The binder, an antibody Fv, covers a surface of helices, strands and loops on a DUF4440 domain-containing protein from Bacilli, where a hydrophobic patch lies among charged side chains. All structures and binding outcomes here come from a structure prediction model, and none is measured.

Target sequence: MIDYEILHLKNEYRVNGDYIKVLHPDFREIGASGRMTTMSDYHGLKLPPSDLEVLDYKVTELSEGCRLSTYTLVDKMDGRKTNRSSIWVTYDNDWKMIFHQGTVVN

Starting heavy and light chains: VH: QVQLQQSGPELVRPGVSVKISCKGSGYISTNFIMHWVKQSHAKSLEWIGVFDTQDDKINYNQKFKGRATMTVDKSSSTAYMELARLTSEDSAIYYCARVIVLDLVGYYSMYWGQGTSVTVSS VL: DIVLTQSPASLAVSLGQRATISCRASESLISNNYNYLNWFQQKPGQPPKLLISAARYLQSGVPARFIGSGSGTDFSLNIHPVEEDDTAMYFCQQYFKLPVTFGGGTKLEIK

Modelled complex:
Amino acid sequence: MIDYEILHLKNEYRVNGDYIKVLHPDFREIGASGRMTTMSDYHGLKLPPSDLEVLDYKVTELSEGCRLSTYTLVDKMDGRKTNRSSIWVTYDNDWKMIFHQGTVVN
Amino acid sequence: QVQLQQSGPELVRPGVSVKISCKGSGYISTNFIMHWVKQSHAKSLEWIGVFDTQDDKINYNQKFKGRATMTVDKSSSTAYMELARLTSEDSAIYYCARVIVLDLVGYYSMYWGQGTSVTVSS
Amino acid sequence: DIVLTQSPASLAVSLGQRATISCRASESLISNNYNYLNWFQQKPGQPPKLLISAARYLQSGVPARFIGSGSGTDFSLNIHPVEEDDTAMYFCQQYFKLPVTFGGGTKLEIK
Repeated sequence: MIDYEILHLKNEYRVNGDYIKVLHPDFREIGASGRMTTMSDYHGLKLPPSDLEVLDYKVTELSEGCRLSTYTLVDKMDGRKTNRSSIWVTYDNDWKMIFHQGTVVN
Repeated sequence: QVQLQQSGPELVRPGVSVKISCKGSGYISTNFIMHWVKQSHAKSLEWIGVFDTQDDKINYNQKFKGRATMTVDKSSSTAYMELARLTSEDSAIYYCARVIVLDLVGYYSMYWGQGTSVTVSS
Repeated sequence: DIVLTQSPASLAVSLGQRATISCRASESLISNNYNYLNWFQQKPGQPPKLLISAARYLQSGVPARFIGSGSGTDFSLNIHPVEEDDTAMYFCQQYFKLPVTFGGGTKLEIK
């Protein structure tokens, strides 16, 4: 799963908008800000570059074709940390993220 | 690519209302946060209020509450701010600013309209 | 209301040197390691442009010579090296509590 997870974190995918390709059509998110977003909210957006590091990446198979990932994301620009969770499902012979949640770490 | 186009300049007399429009393009989602900001003659910036389209919640600066009315037409991607009972002290440039908050891939983005000049004179 | 005090009100800096702009908040702007402070640039005849969010997060298309720092109540914007295109007003802004408030602005000129 980590190879799929890092695709939406890599600057080349963020700045050209390709990060959206890892998202399931029914994607939903609860952000670290508390804001709820969907697939359509990301459509057409190119994002600024960042310097992100993934720590303590863990995967749990919930059922066949359904996996939960959890990790800590460090923004190396200021050391800010968030704990992240993603639900990945098989879709169209690939893995797609159907849910994402971020929580700020004190 | 995200662009905000505001309505043109207004020259009005004291006591009337003005309604400023702010039309968005280049972003198809109706999920955004719209701020309105006043910039007076001293170049000072003053927040008027915010409209969150996710829950249609509005927060006004107390200084403008009761005079300012903010609305959004999601089908046309157009926000409006109406300011009533104008005085010469309301002569300023008024900006709309759209905030898009996306936590998956970053923090947030902010886009500003070009500004609408309002002149209140006799 | 949270008051933001910027200093200096105006500064003139030689091309290639460092400009330092300070912003002090009347209350702490930090919660959960997030500082609710933005920096804006406004060139003559243009709307404000967001340079830095959350005290230090550089926005897309903003050169790396713009550096935000500080935490809690004391923040700074550093521009190094200063270029001719940097002539503008600079504002800090807090969004920790409503109403959203701005600093009084700092005029930067290249001498």

Numbering is sequential along each chain, not by an antibody scheme. At the start, the heavy CDR-H3 loop reaches into the hydrophobic patch, CDR-H1 and CDR-H2 meet target Arg35 and Asp41, and the light chain touches target Asp75, Asp78, Val104 and Asn106. Each variant is compared with the parent sequence, the best design up to that point.

## Variant 1: heavy D52K and I100L, light N32D

Heavy Asp52 forms a salt bridge with target Arg35, and heavy Ile100 grazes target Leu45. Light Asn32 rests on target Val104 and hydrogen-bonds to Asn106. With all three mutated, the variant comes out far behind in the prediction and has no reliable pose. Lysine facing an arginine is a plausible cause, though nothing isolates it.

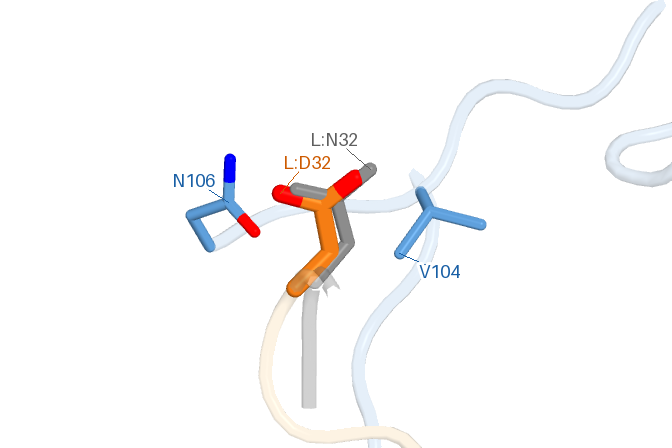
Light N32D, laid onto the earlier pose, is shown near target Val104 and Asn106, with the old side chain gray, the new one orange and target residues blue. In every panel, a dashed line is a polar contact in that particular model; the description keeps to bonds found in a majority of the models.

## Variant 2: heavy S29L and Y107R

Heavy Ser29 in CDR-H1 hydrogen-bonds to target Asp41, while heavy Tyr107 in CDR-H3 has no consistent contact. Computed binding goes down, and the model cannot place the binder with confidence. Leucine lacks the hydroxyl that serves Asp41, which may contribute.

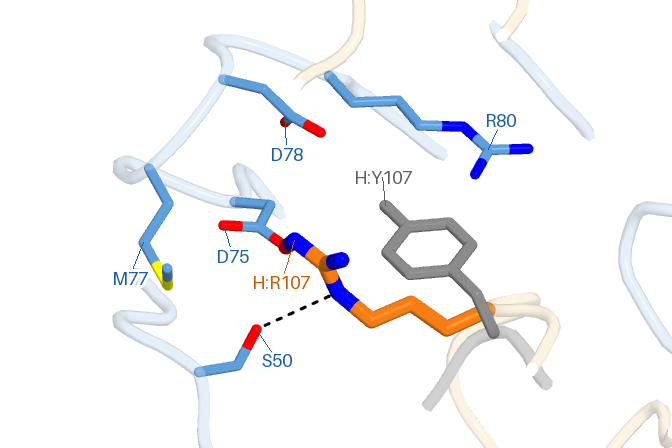
Heavy Y107R is shown with target Asp75, Met77, Asp78 and Arg80.

## Variant 3: heavy I28L, Q54Y and V101E

Heavy Ile28 brushes target Ser40 and His43. Heavy Gln54 and Val101 both lie against target Arg35, and Gln54 also hydrogen-bonds to the Met36 backbone. Predicted affinity increases, and all three mutations enter the parent sequence.

Heavy Tyr54 spans target Arg35, Thr37 and Asp41, hydrogen-bonding to the last. Heavy Glu101 forms a salt bridge with Arg35, while heavy Leu28 makes no lasting contact. Broader packing and charge pairing probably outweigh the contacts lost by heavy Tyr27 and Asn31, but the credit cannot be divided.

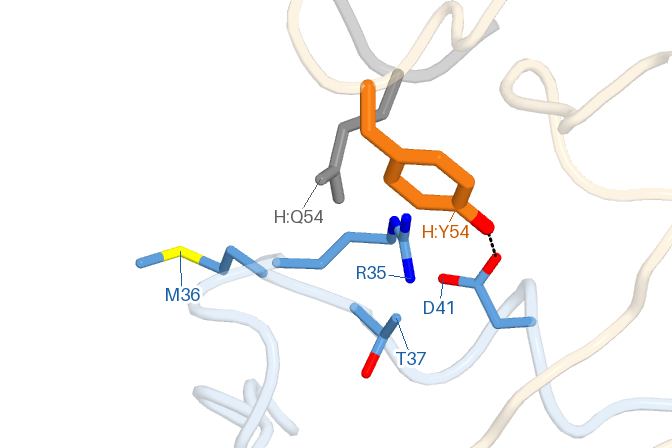
Heavy Q54Y is shown with target Arg35, Met36, Thr37 and Asp41.

## Variant 4: heavy V105L

Heavy Val105 in CDR-H3 nestles against target Tyr19, Tyr42 and Leu47, and its backbone hydrogen-bonds to Arg14. The variant is far less likely to bind, by the model, and no dependable pose emerges. Leucine is also hydrophobic, so the site probably requires valine's compact shape.

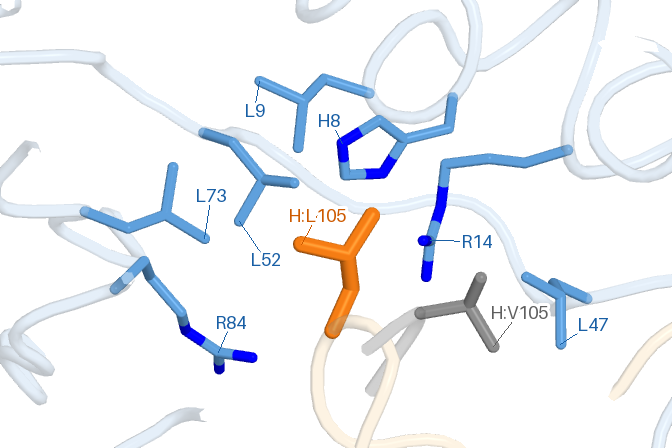
Heavy V105L is shown with target His8, Arg14, Leu47 and Leu52.

## Variant 5: heavy D103Y

Heavy Asp103 in CDR-H3 lies on target Gly31, close to the like-charged Glu29, with a backbone hydrogen bond to Arg84. Tyrosine comes out ahead in the prediction and is kept.

The new residue lies against target Gly31, Ala32, Arg84 and Gly102, and its backbone bonds to both Glu29 and Arg84. The likely benefit is twofold: repulsion disappears, and a flat ring covers surface left open by small residues.

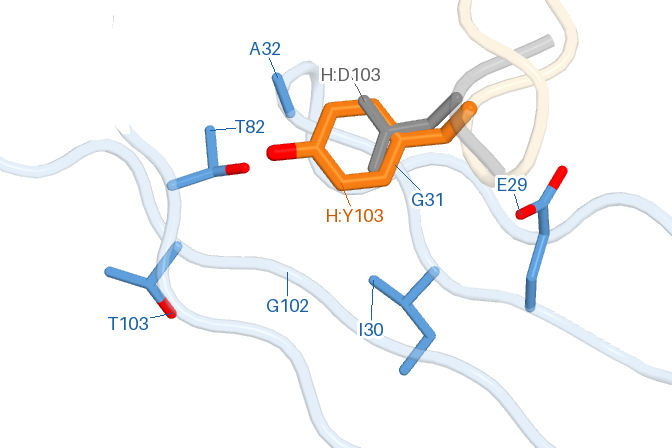
Heavy D103Y is shown with target Glu29, Gly31, Ala32 and Gly102.

## Variant 6: heavy D52Y and L102F

Heavy Asp52 pairs with target Arg35, and heavy Leu102 contacts target Asp41, Tyr42 and Leu45. Predicted affinity decreases.

Heavy Tyr52 only leans on Arg35, although heavy Asp55 picks up a salt bridge there. Heavy Phe102 adds target Thr37 to its contacts, but heavy Leu104 loses a backbone bond to target Tyr42. Either the missing charge or a loop shifted by the larger ring could be responsible.

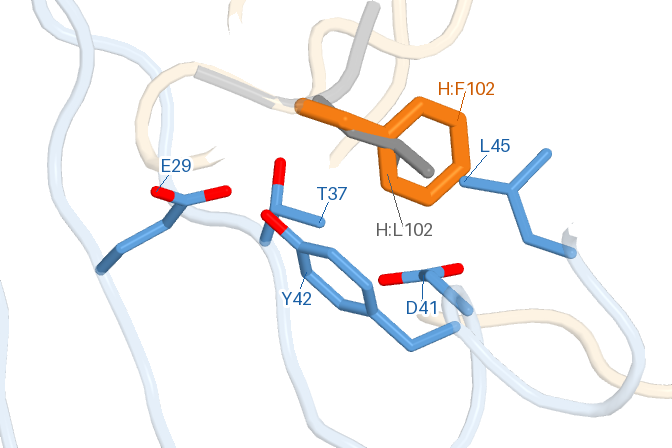
Heavy L102F is shown with target Thr37, Asp41, Tyr42 and Leu45.

## Variant 7: light Y34W

Light Tyr34 in CDR-L1 rests against target Arg80. With tryptophan, computed binding stays about level, and the parent sequence stands. The larger ring makes the same contact, apparently with nothing more to reach.

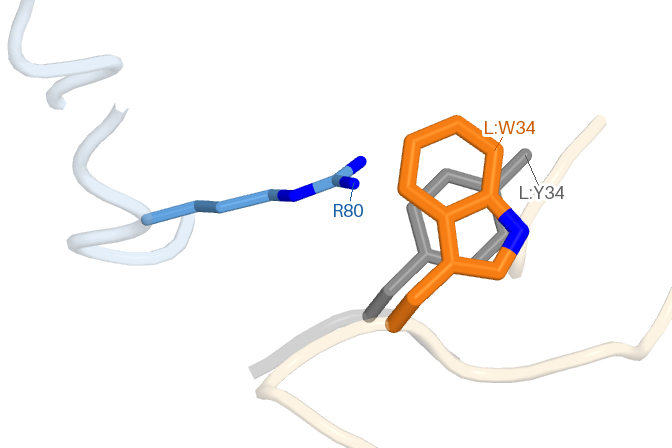
Light Y34W is shown with target Arg80.

## Variant 8: light Y57K

Light Tyr57 in CDR-L2 hydrogen-bonds to target Asp75 and Asp78 and touches Met77. The variant draws roughly even in the prediction and is not retained. Lysine forms salt bridges with both aspartates but gives up the ring's packing, and heavy Tyr103 loses its backbone bond to target Glu29. Gains and losses may cancel.

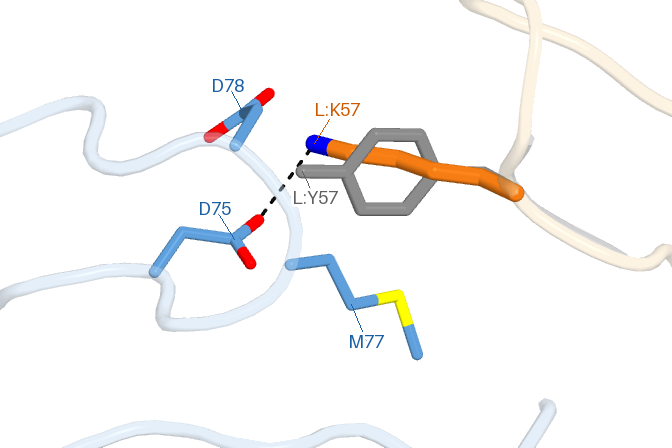
Light Y57K is shown with target Asp75, Met77 and Asp78.

## Variant 9: heavy G106S, light N35H

Neither heavy Gly106 in CDR-H3 nor light Asn35 in CDR-L1 touches the target consistently. This variant is more likely to bind, by the model, and both mutations carry forward.

Heavy Ser106 only skims target Arg14 and Arg84, and light His35 still has no stable contact. Elsewhere, heavy Leu28 meets target His43 and heavy Leu102 regains Thr37. These contacts explain little, though replacing glycine might stiffen the loop.

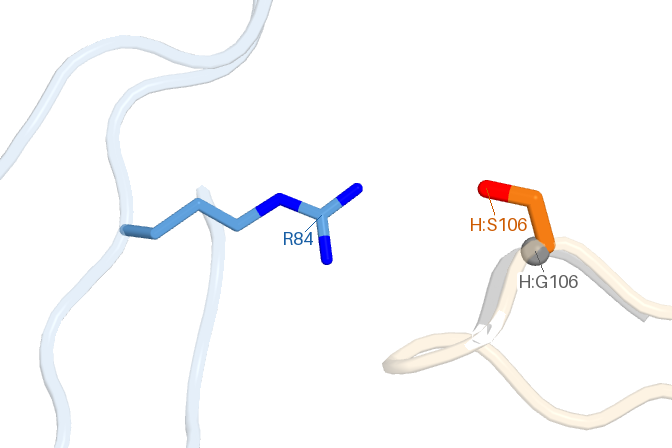
Heavy G106S is shown with target Arg84.

## Variant 10: heavy L28Y

Heavy Leu28 in CDR-H1 lies against target His43. Predicted affinity is essentially unchanged, so leucine stays. Tyrosine meets the same histidine, while heavy Tyr103 loses its backbone bond to target Glu29. Extra bulk seems to offer little here.

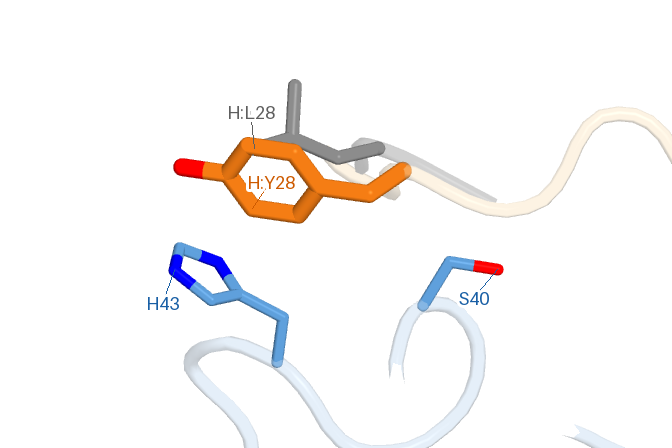
Heavy L28Y is shown with target Ser40 and His43.

## Variant 11: light Y57K

Light Tyr57 hydrogen-bonds to target Asp75 and Asp78 and touches Met77, now in a parent sequence carrying heavy Ser106 and light His35. Computed binding goes up, and the lysine is adopted.

Light Lys57 bridges both aspartates and packs against Met77 and Asp78. Heavy Ser106 gains a hydrogen bond to target Asp75, and heavy Glu101 now pairs with target Arg80, though a few other contacts lapse. Since the same mutation was neutral earlier, its value probably depends on this surrounding polar network.

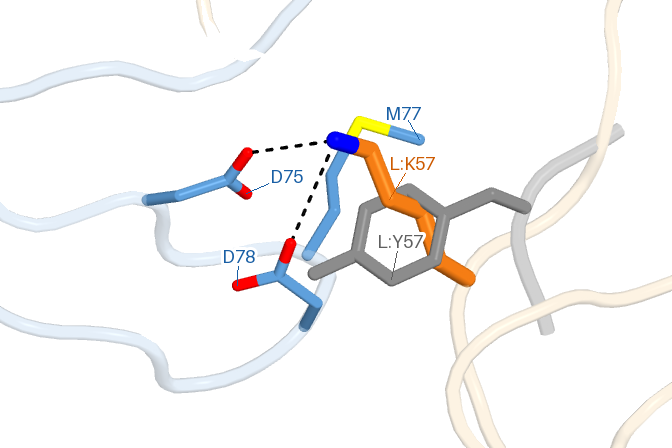
Light Y57K is shown with target Asp75, Met77 and Asp78.

## Variant 12: light F96Y

Light Phe96 in CDR-L3 has no regular contact with the target. The variant is about as likely to bind, by the model, and is set aside. Tyrosine makes no contact either, so its hydroxyl presumably finds no target partner.

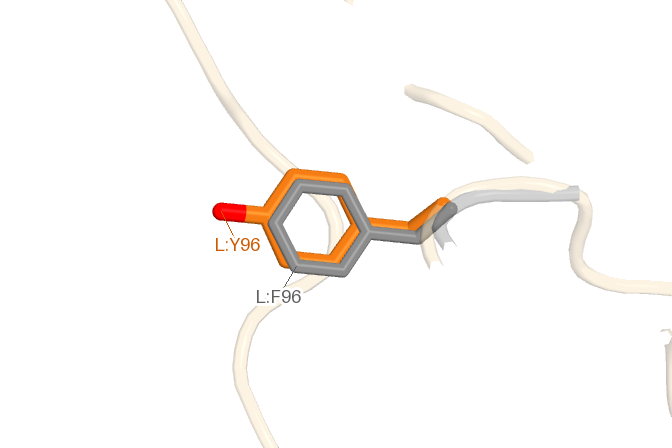
Light F96Y is shown with no target residue close enough to draw.

## Variant 13: heavy I33Y, D52E and L104I

Heavy Ile33 and Asp52 meet target Arg35. Heavy Leu104 sits among target His8, Leu23, Phe27, Tyr42, Met97 and His100, with backbone bonds to Glu29 and Arg84. Predicted affinity decreases sharply.

Heavy Tyr33 hydrogen-bonds to Arg35 and heavy Glu52 keeps the salt bridge, but heavy Tyr54 loses target Thr37 and Asp41. Heavy Ile104 misses Leu23 and the Arg84 bond. Crowding around Arg35, a poorer fit in the pocket, or both may be at work.

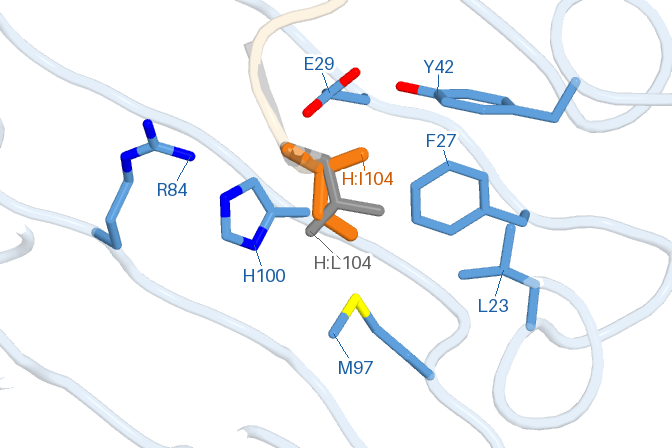
Heavy L104I is shown with target Leu23, Phe27, Tyr42, Met97 and His100.

## Variant 14: heavy L28S and V105E

Heavy Leu28 lightly contacts target Ser40 and His43. Heavy Val105 fits against target His8, Tyr19, Tyr42 and Leu47, with its backbone bonded to Arg14. The pair comes out behind in the prediction.

Heavy Ser28 bonds to the backbone of Ser40 and His43. Heavy Glu105 gains a salt bridge with Arg14 and a hydrogen bond to His8, but leaves Tyr42, and heavy Leu104 loses its bond to target Arg84. A longer, charged side chain may be costly in a site suited to valine, although Ser28 could share the blame.

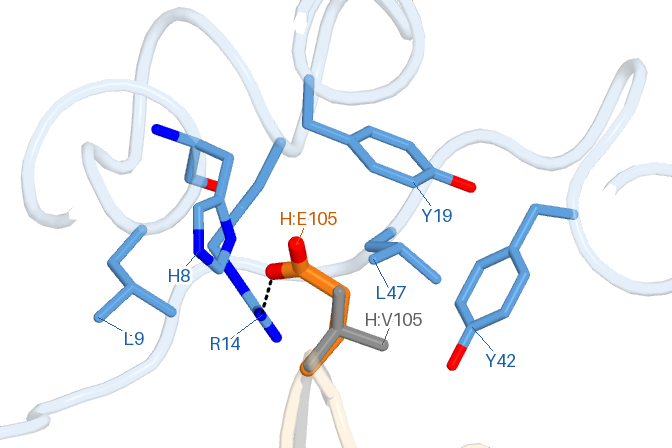
Heavy V105E is shown with target His8, Arg14, Tyr19, Tyr42 and Leu47.

## Variant 15: light S60Y

Light Ser60 in CDR-L2 touches target Pro48. Computed binding hardly moves, and serine remains. Tyrosine rests on the same proline and reaches no new partner, which suggests that size matters little here.

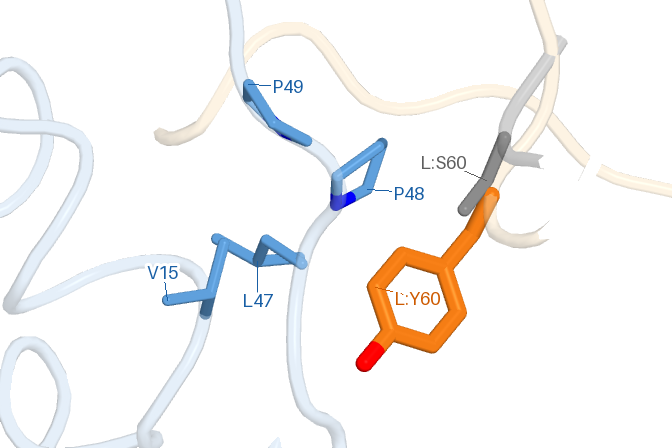
Light S60Y is shown with target Val15, Leu47, Pro48 and Pro49.

## Variant 16: heavy L102G, L104T and S106D

In CDR-H3, heavy Leu102 contacts target Tyr42, heavy Leu104 fills the hydrophobic pocket, and heavy Ser106 hydrogen-bonds to target Asp75. Computed binding goes down steeply, leaving no trustworthy pose. The mutations remove hydrophobic bulk and put an acid beside Asp75, and either could disrupt the interface.

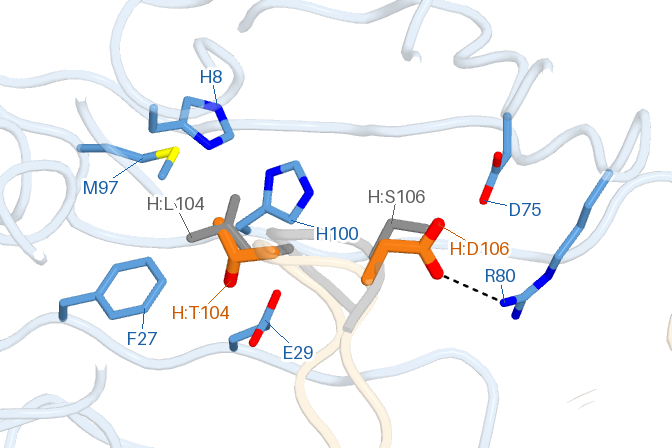
Heavy L104T and S106D are shown with target Phe27, Asp75, Arg80, Met97 and His100.

## Variant 17: heavy D52R and E101T

Heavy Asp52 and Glu101 form salt bridges with target Arg35 and Arg80, respectively. The variant is much less likely to bind, by the model.

Heavy Arg52 holds no contact, and heavy Thr101 offers only a backbone bond to Arg35. Heavy Ile33 and Tyr54 also lose contacts. Removing both acids and placing a positive charge near Arg35 probably unsettles this side of the interface.

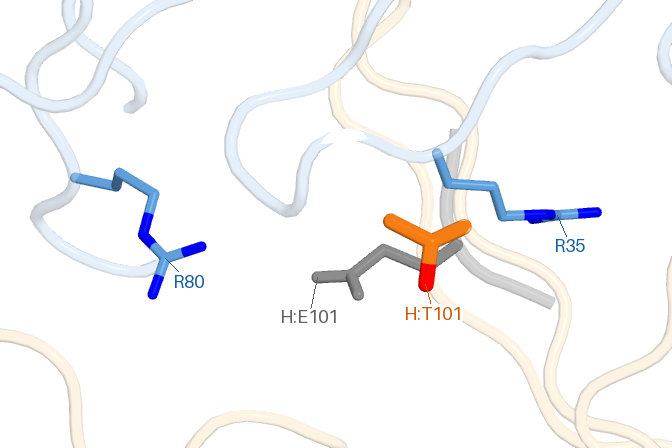
Heavy E101T is shown with target Arg35 and Arg80.

## Variant 18: light N33G

Light Asn33 in CDR-L1 hydrogen-bonds to the backbone of target Gly79. Predicted affinity holds about steady, and asparagine is retained. Glycine just grazes target Asp78 and Gly79, so the lost bond appears to be worth little.

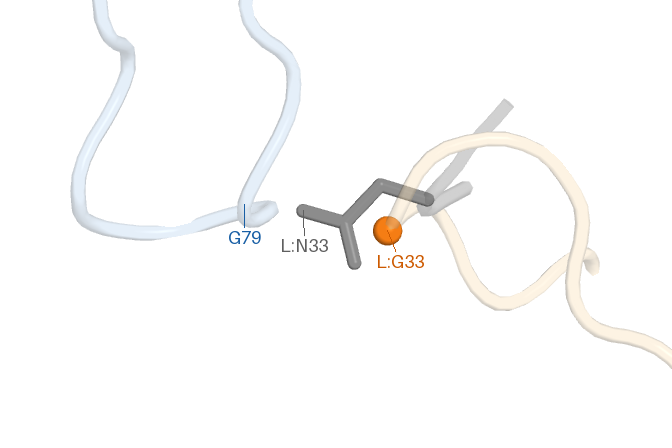
Light N33G is shown with target Gly79.

## The resulting design

The best design is variant 11, carrying heavy I28L, Q54Y, V101E, D103Y and G106S with light N35H and Y57K. It comes out far ahead of the start in the prediction, and its interface is modelled with confidence.

Final sequence: VH: QVQLQQSGPELVRPGVSVKISCKGSGYLSTNFIMHWVKQSHAKSLEWIGVFDTYDDKINYNQKFKGRATMTVDKSSSTAYMELARLTSEDSAIYYCARVIELYLVSYYSMYWGQGTSVTVSS VL: DIVLTQSPASLAVSLGQRATISCRASESLISNNYHYLNWFQQKPGQPPKLLISAARKLQSGVPARFIGSGSGTDFSLNIHPVEEDDTAMYFCQQYFKLPVTFGGGTKLEIK

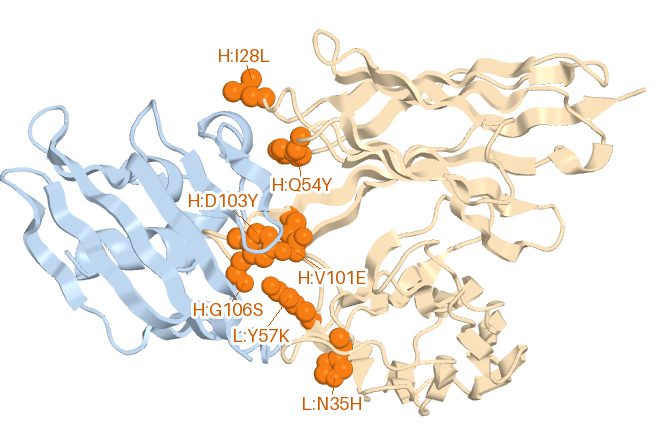
The whole final complex is shown with the target pale blue, the binder pale orange and side chains that differ from the start as orange spheres.

## What the target wants

The predictions favor a hydrophobic CDR-H3 core. Heavy Leu104 fills the pocket lined by target Leu23, Phe27, Tyr42 and Met97, compact heavy Val105 sits by target Tyr19 and Leu47, and heavy Leu102 meets Tyr42. At heavy position 103, a neutral aromatic ring over target Gly31 and Ala32 is preferred to an acid near Glu29.

Around that core, they favor complementary charges: heavy Asp52 for target Arg35, heavy Glu101 for target Arg80, and light Lys57 for target Asp75 and Asp78. The lysine helps only in the background containing heavy Ser106 and light His35. The hydroxyls of heavy Ser29 and Tyr54 serve target Asp41.

The clearest thing to avoid is enlarging heavy Val105, where leucine alone causes a large predicted loss. Every variant replacing heavy Asp52, Leu102 or Leu104 also falls behind, though always with other mutations present. Larger aromatic side chains at heavy 28 or light 34, 60 and 96 bring no predicted gain.